# Designing a minibinder for a VbhA family antitoxin

The target is an antitoxin VbhA family protein from Microbacterium invictum.

Target sequence: MALVNWSGRRGVVVTITEQRAKQVEAAIHSAEIEGLTVTSATRADADSYVAGTIDSAELLDRVRSRYGLT

Starting binder: EKEEKEEKEEKEEKEKKEKKDYKKDKQMFEEFLIILEIIKHAISTKSSDSFKALIKEFKKIFKVLKPEFSGKPGLHHFVNIFEKKMEKVEKDEK

Backbone model:
């Protein structure tokens, strides 16, 4: 249920998925402010990262493989 | 007339290839920059070995890409964004 429930943070429940979703949202917002466009391939990879099916190293590996930089 | 038509068709195919290459290059830079931003937001401990290893991989990729794209109009902007982001990461490591 809650990972940390006895601390002074009552009512705050952050799963890994929710933490990753907030991090990805903040990162994409920051990138769009700089004029970057999120591609559909990157959105799919970010969704997998949020879901926990890949980690941050695999995020990089997927882009590297997509453009043949391995 | 025939020679002129062949030259026009060759020029049009070259222009189409150049637009496709630019779009692919732009998308590639955008994807790397967005993934770098995600990693920066996701790894709170910037001194960790896993963060440093990922940043080293980004530096390797950028070292390969920078000279190829620095002279290309429109792509120079993305190279500058990448340099700025890497400078900020190096400051935050301290």
């Amino acid at each position: 249920m809650a990972l940390v429930n006895w601390s002074g943070r009552r009512g705050v429940v952050v799963t890994i998925t929710e933490q990753r979703a907030k991090q990805v949202e903040a990162a994409i917002h920051s990138a769009e402010i700089e004029g970057l466009t999120v591609t559909s391939a990157t959105r799919a990879d970010a969704d997998s990262y949020v879901a926990g099916t890949i980690d941050s190293a695999e995020l990089l590996d997927r882009v590297r493989s997509r453009y043949g930089l391995t | 007339e025939k020679e002129e038509k062949e030259e026009k068709e060759e020029k049009e195919e070259k222009e189409k290839k150049e637009k496709k290459d630019y779009k692919k290059d732009k998308q590639m830079f955008e994807e790397f920059l967005i993934i770098l931003e995600i990693i920066k937001h996701a790894i709170s401990t910037k001194s960790s070995d896993s963060f440093k290893a990922l940043i080293k991989e980004f530096k390797k990729i950028f070292k390969v890409l920078k000279p190829e794209f620095s002279g290309k109009p429109g792509l120079h902007h993305f190279v500058n964004i990448f340099e700025k982001k890497m400078e900020k990461v190096e400051k935050d490591e301290k």

However plausible they look, all structures and binding effects here are computed, not measured.

1. The first design combines Phe32Gln in the binder's helix 1 with Leu65Tyr in helix 2. Phe32 rests against the target's Leu60, Val63, Arg64 and Leu69, while Leu65 only grazes Leu69. The pair is predicted to bind far more loosely than the starting binder, which remains the current lead. No reliable bound structure emerges. Losing an aromatic ring from a greasy patch is a plausible cause, though Tyr65 may contribute.

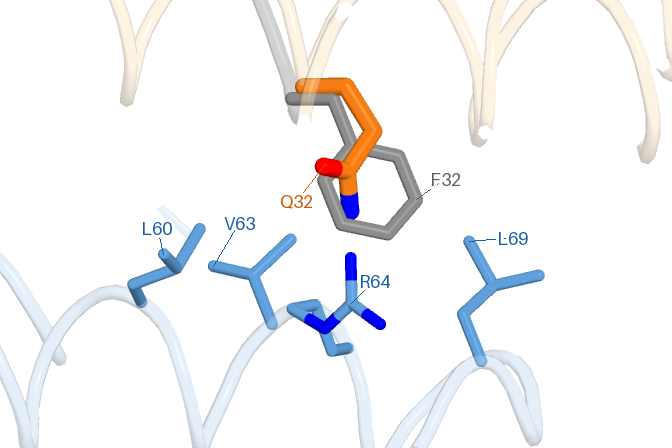
Phe32Gln near the target's Leu60, Val63, Arg64 and Leu69, with the old side chain gray, the new one orange and target residues blue. Throughout, dashed lines are the polar contacts of just the one model drawn; the text counts only contacts that most of the models share.

2. Ile34Gln and His41Asn both sit in helix 1, where Ile34 touches the target's Val38 and Thr42, and His41 meets Gln23, Ala26 and Ala27. After these mutations, the binder is expected to hold on much more loosely than the current lead. Its placement becomes uncertain, perhaps because polar amides suit these largely nonpolar surfaces poorly.

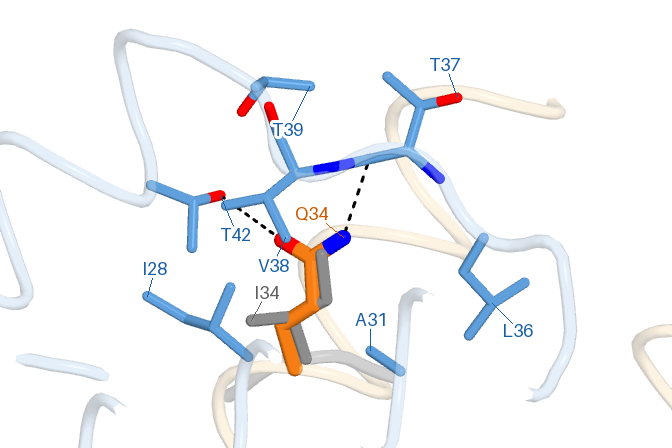
Ile34Gln with nearby target residues, including Val38 and Thr42.

3. Lys24Ile changes a helix 1 contact with the target's Tyr67, and Phe58Asp a helix 2 contact with its Leu60. Next to the current lead, this variant binds far worse in the prediction. It finds no convincing position on the target. Burying a charge beside Leu60 could be costly, but neither mutation is tested alone.

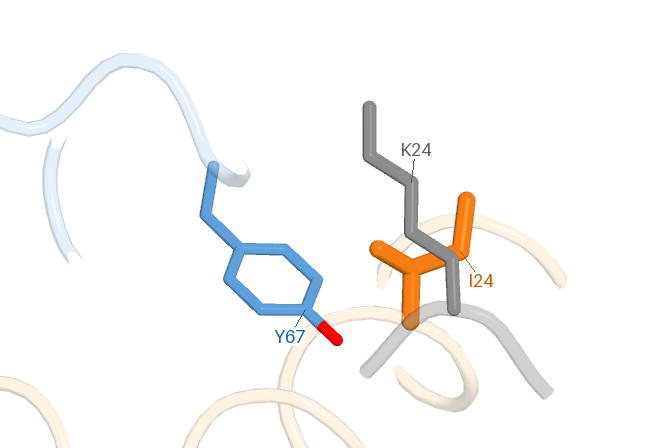
Lys24Ile beside the target's Tyr67.

4. Met28Ala shortens a helix 1 side chain lying against the target's Tyr67. Once it is made, the modelled grip is much looser. Ala28 still reaches Tyr67, but the binder's Glu30, Glu31 and Glu37 lose close contact with Thr37, Arg66 and Ser30, respectively. Methionine's bulk may help seat the whole helix.

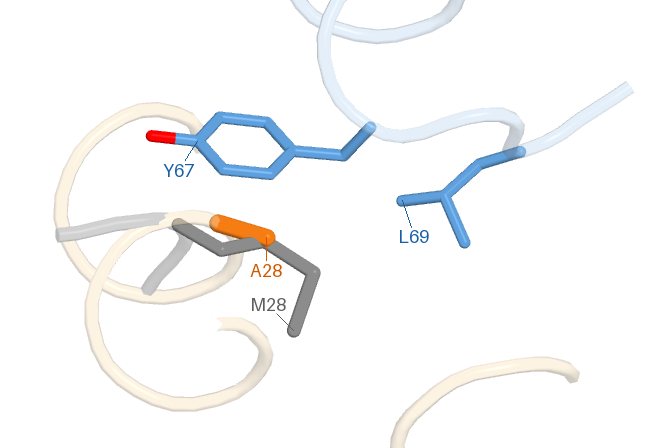
Met28Ala near the target's Tyr67 and Leu69.

5. Ile61Trp in helix 2 comes with Ile81Arg in helix 3. Ile61 touches the target's Leu60, and Ile81 brushes its Glu34 and Leu36. Together they make for a far worse predicted binder. Trp61 hydrogen-bonds to Leu69's backbone and Arg81 forms a salt bridge with Glu34, but position 61 leaves Leu60 and the binder's Glu30 lets go of Thr37. The larger residues may shift the fit.

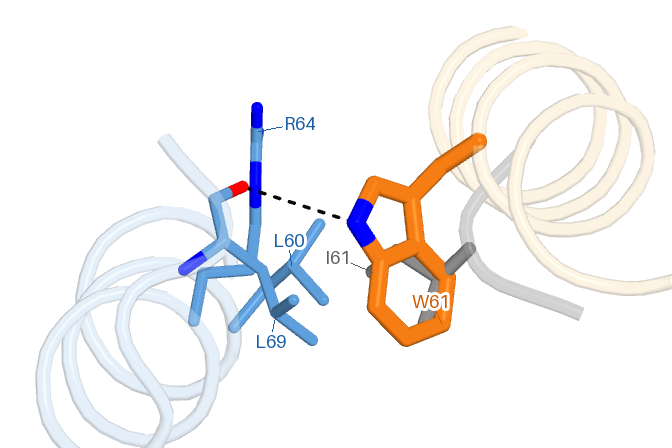
Ile61Trp near the target's Leu60, Arg64 and Leu69.

6. Glu30Lys reverses the charge of a helix 1 residue that hydrogen-bonds to the backbone of the target's Thr37, while Ile81Met alters the faint contact with Glu34 and Leu36. The predicted binding outlook is strongly negative. Lys30 leans on Leu36 instead, and Met81 finds no lasting partner. Lysine cannot accept a hydrogen bond as glutamate does, which may explain part of the loss.

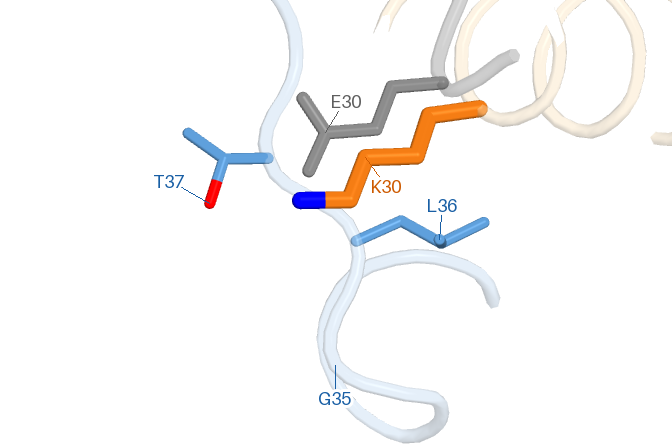
Glu30Lys beside the target's Gly35, Leu36 and Thr37.

7. Met28Ala, at the contact with the target's Tyr67, is paired with Glu57Val in helix 2, where Glu57 touches Leu60 and forms a salt bridge with Arg64. This design is computed to bind much more loosely, and no dependable complex forms. Valine cannot keep the salt bridge, but Met28Ala is damaging by itself, so valine's share is unclear.

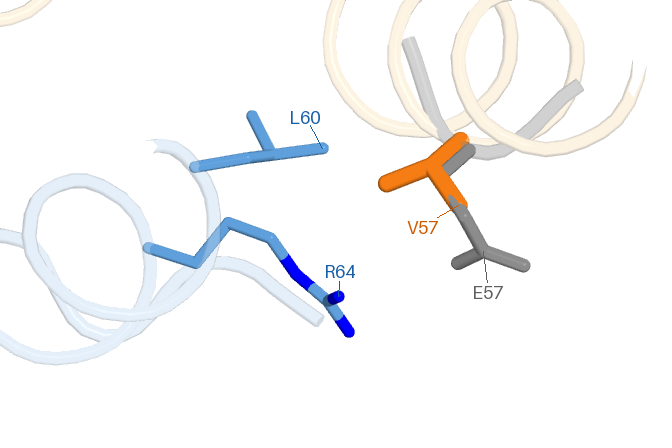
Glu57Val near the target's Leu60 and Arg64.

8. His41Leu replaces the helix 1 histidine facing the target's Gln23, Ala26 and Ala27. After this mutation, the binder is predicted to hold on more tightly, and it becomes the current lead. Leu41 covers both alanines and makes a backbone hydrogen bond with Gln23. Their methyl groups probably favor a more hydrophobic partner than histidine.

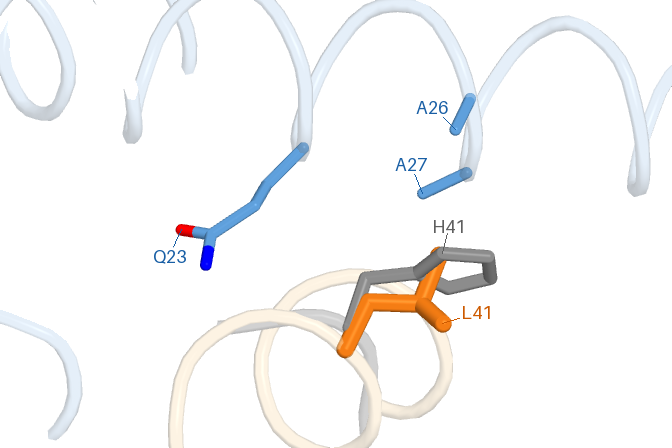
His41Leu against the target's Gln23, Ala26 and Ala27.

9. Glu37Arg and Leu41Ile change helix 1 neighbors that both touch the target's Ala27, with Leu41 also meeting Gln23 and Ala26. Next to the current lead, the variant is expected to bind far worse. Arg37 gains a hydrogen bond to Ser30 and a salt bridge with the target's Glu34, and Ile41 covers the same patch as leucine. The binder's Ile34 loses Ala31, but the contacts do not explain so large a drop.

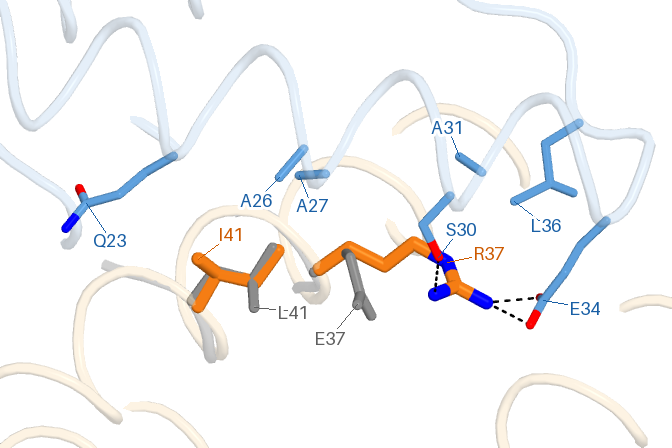
Glu37Arg and Leu41Ile near target residues including Gln23, Ala27, Ser30 and Glu34.

10. Ile34Phe in helix 1 accompanies Leu54Val in helix 2. Ile34 touches the target's Ala31, Val38 and Thr42, and Leu54 its Ser56 and Ala57. Once both are made, the predicted grip is tighter, and this becomes the current lead, with Leu41 retained. Phe34 spans Ala27, Ile28, Val38, Thr42 and Ala46, while Val54 moves to Leu60. The ring plausibly fills a hydrophobic hollow more completely, although either mutation could supply the gain.

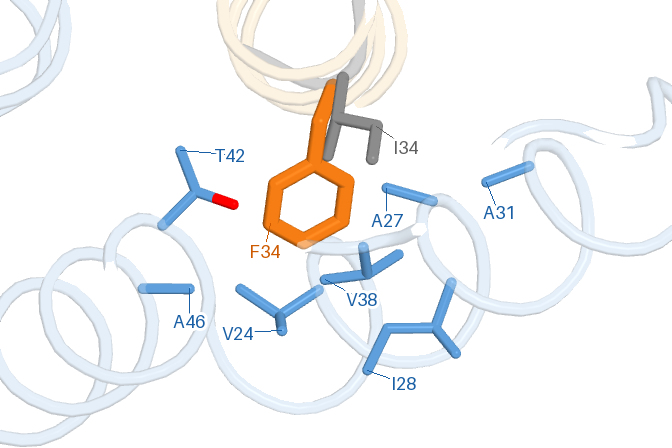
Ile34Phe among target residues including Ala27, Ile28, Val38, Thr42 and Ala46.

11. Ile81Leu alters a helix 3 residue just within reach of the target's Glu34. It makes for an essentially unchanged binder in the prediction, so the current lead stays. Leu81 settles against Glu34 and Leu36, but these peripheral contacts seem to add little.

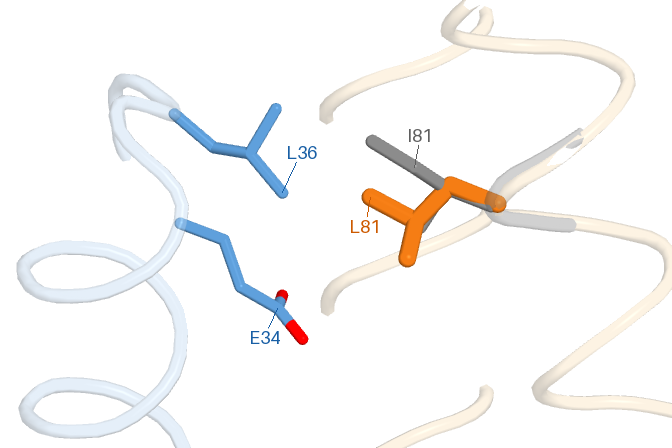
Ile81Leu beside the target's Glu34 and Leu36.

12. Met28Ala is now made in the current lead, where Met28 still lies against the target's Tyr67. The computed outlook for binding is strongly negative. Ala28 keeps that contact and the binder's Gln27 picks up Thr37 and Thr39, but its Glu31 loses Val63 and the Arg66 salt bridge. Again, methionine appears to support its neighbors' interactions.

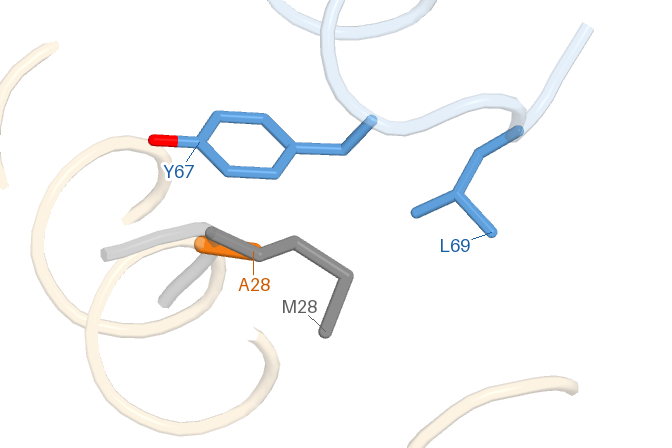
Met28Ala near the target's Tyr67 and Leu69.

13. Ala42Met enlarges a helix 1 residue that only skims the target's Gln23 and Tyr49. The result is predicted to bind much more loosely. Met42 reaches Ser56, while the binder's Ile38 loses Val24 and its Leu41 loses Ala27. The longer side chain probably props this end of the helix away from the target.

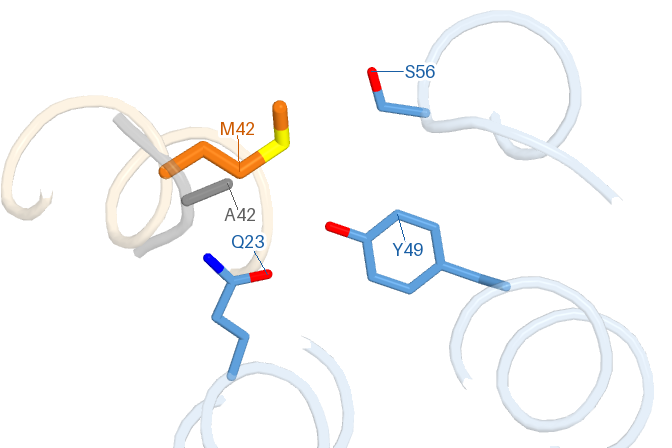
Ala42Met near the target's Gln23, Tyr49 and Ser56.

14. Leu41Tyr puts an aromatic ring where helix 1 meets the target's Gln23, Ala26 and Ala27. After this mutation, the binder is expected to hold on about as tightly as the current lead, which is kept. Tyr41 touches the same residues, suggesting that its ring offers the alanines as useful a nonpolar surface as leucine does.

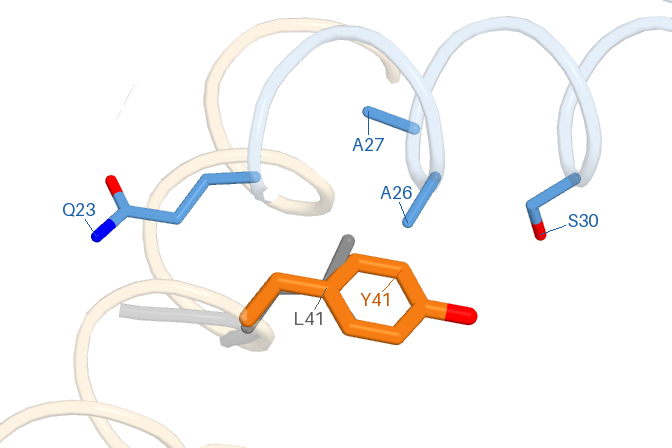
Leu41Tyr beside the target's Gln23, Ala26, Ala27 and Ser30.

15. Glu31Asp shortens a helix 1 residue that hydrogen-bonds to the target's Thr39 and Tyr67, touches Thr42 and Val63, and forms a salt bridge with Arg66. Next to the current lead, this variant binds worse in the prediction. Asp31 adds hydrogen bonds to Thr42 and the Thr39 backbone, but loses Val63 and Arg66. Glutamate's reach seems to matter more than the extra bonds.

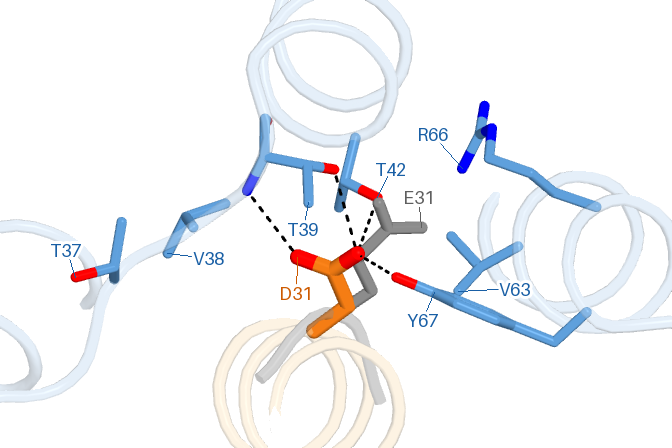
Glu31Asp among target residues including Thr39, Thr42, Val63, Arg66 and Tyr67.

16. Phe34His changes the helix 1 ring nestled among the target's Ala27, Ile28, Val38, Thr42 and Ala46, and Leu65Lys replaces a marginal helix 2 contact with Leu69. Once they are made, the modelled grip is far looser, with no trustworthy bound arrangement. Histidine may be too polar for the hollow, though Lys65 could also disturb the binder's own fold.

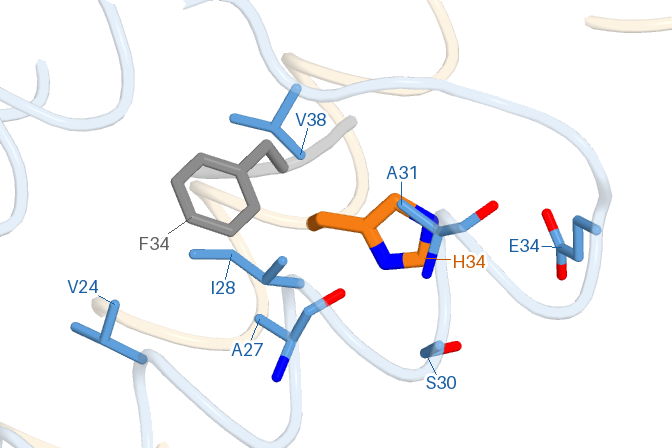
Phe34His among target residues including Ala27, Ile28 and Val38.

17. Ile35Met and Ala42Glu both lie in helix 1. Ile35 contacts the target's Leu59 and Val63, while Ala42 sits at the edge of Gln23 and Tyr49. They make for a far worse predicted binder. Met35 adds Leu60, and Glu42 hydrogen-bonds to Tyr49 and Ser56. However, the binder's Ile38 loses Val24 and its Leu41 loses Ala27, just as with Ala42Met, which suggests crowding at position 42.

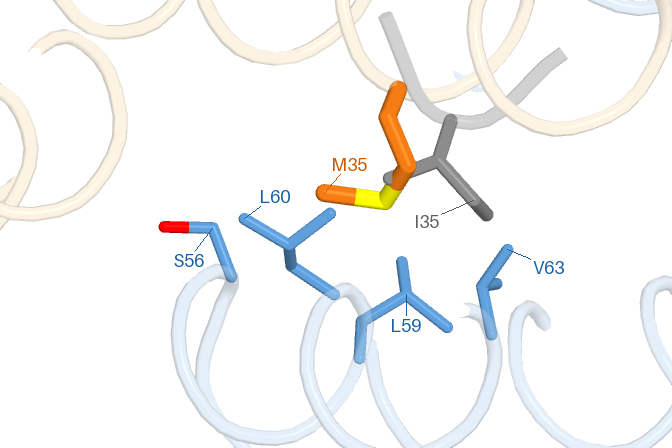
Ile35Met near the target's Ser56, Leu59, Leu60 and Val63.

The best design overall is design 10, carrying Ile34Phe, His41Leu and Leu54Val. It is predicted to bind far better than the starting binder, with a confidently modelled interface.

Final binder: EKEEKEEKEEKEEKEKKEKKDYKKDKQMFEEFLFILEIIKLAISTKSSDSFKAVIKEFKKIFKVLKPEFSGKPGLHHFVNIFEKKMEKVEKDEK

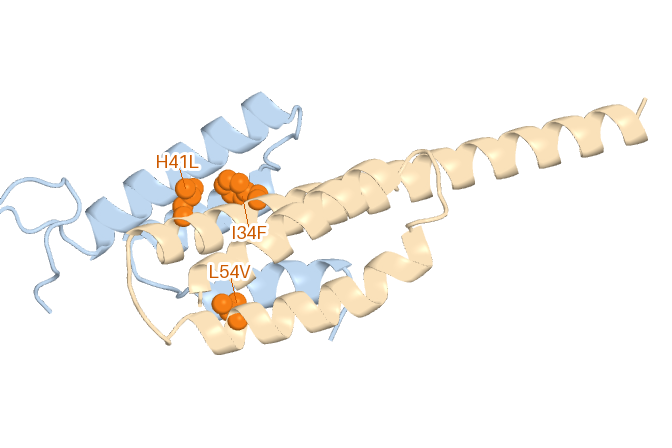
The final complex, with the target pale blue, the binder pale orange and side chains that differ from the start as orange spheres.

For this target, the predictions favor a hydrophobic face on the binder's helix 1: Met28 against the target's Tyr67, Phe34 in the hollow by Ile28 and Val38, and leucine or tyrosine at 41 over Ala26 and Ala27. The binder's Phe32, Ile35, Val54, Phe58 and Ile61 cover the target's patch around Leu59, Leu60 and Val63, though none is tested alone.

They also favor glutamate at binder position 31, long enough to reach Arg66 while bonding to Thr39 and Tyr67. The best design keeps Glu30 at the target's Thr37 backbone and Glu57 beside Arg64, on less direct evidence.

The changes to avoid are shortening Met28 or Glu31, enlarging Ala42 and, probably, putting polar groups at 32, 34 or 58. New hydrogen bonds and salt bridges bring no predicted gain in designs that give up existing packing.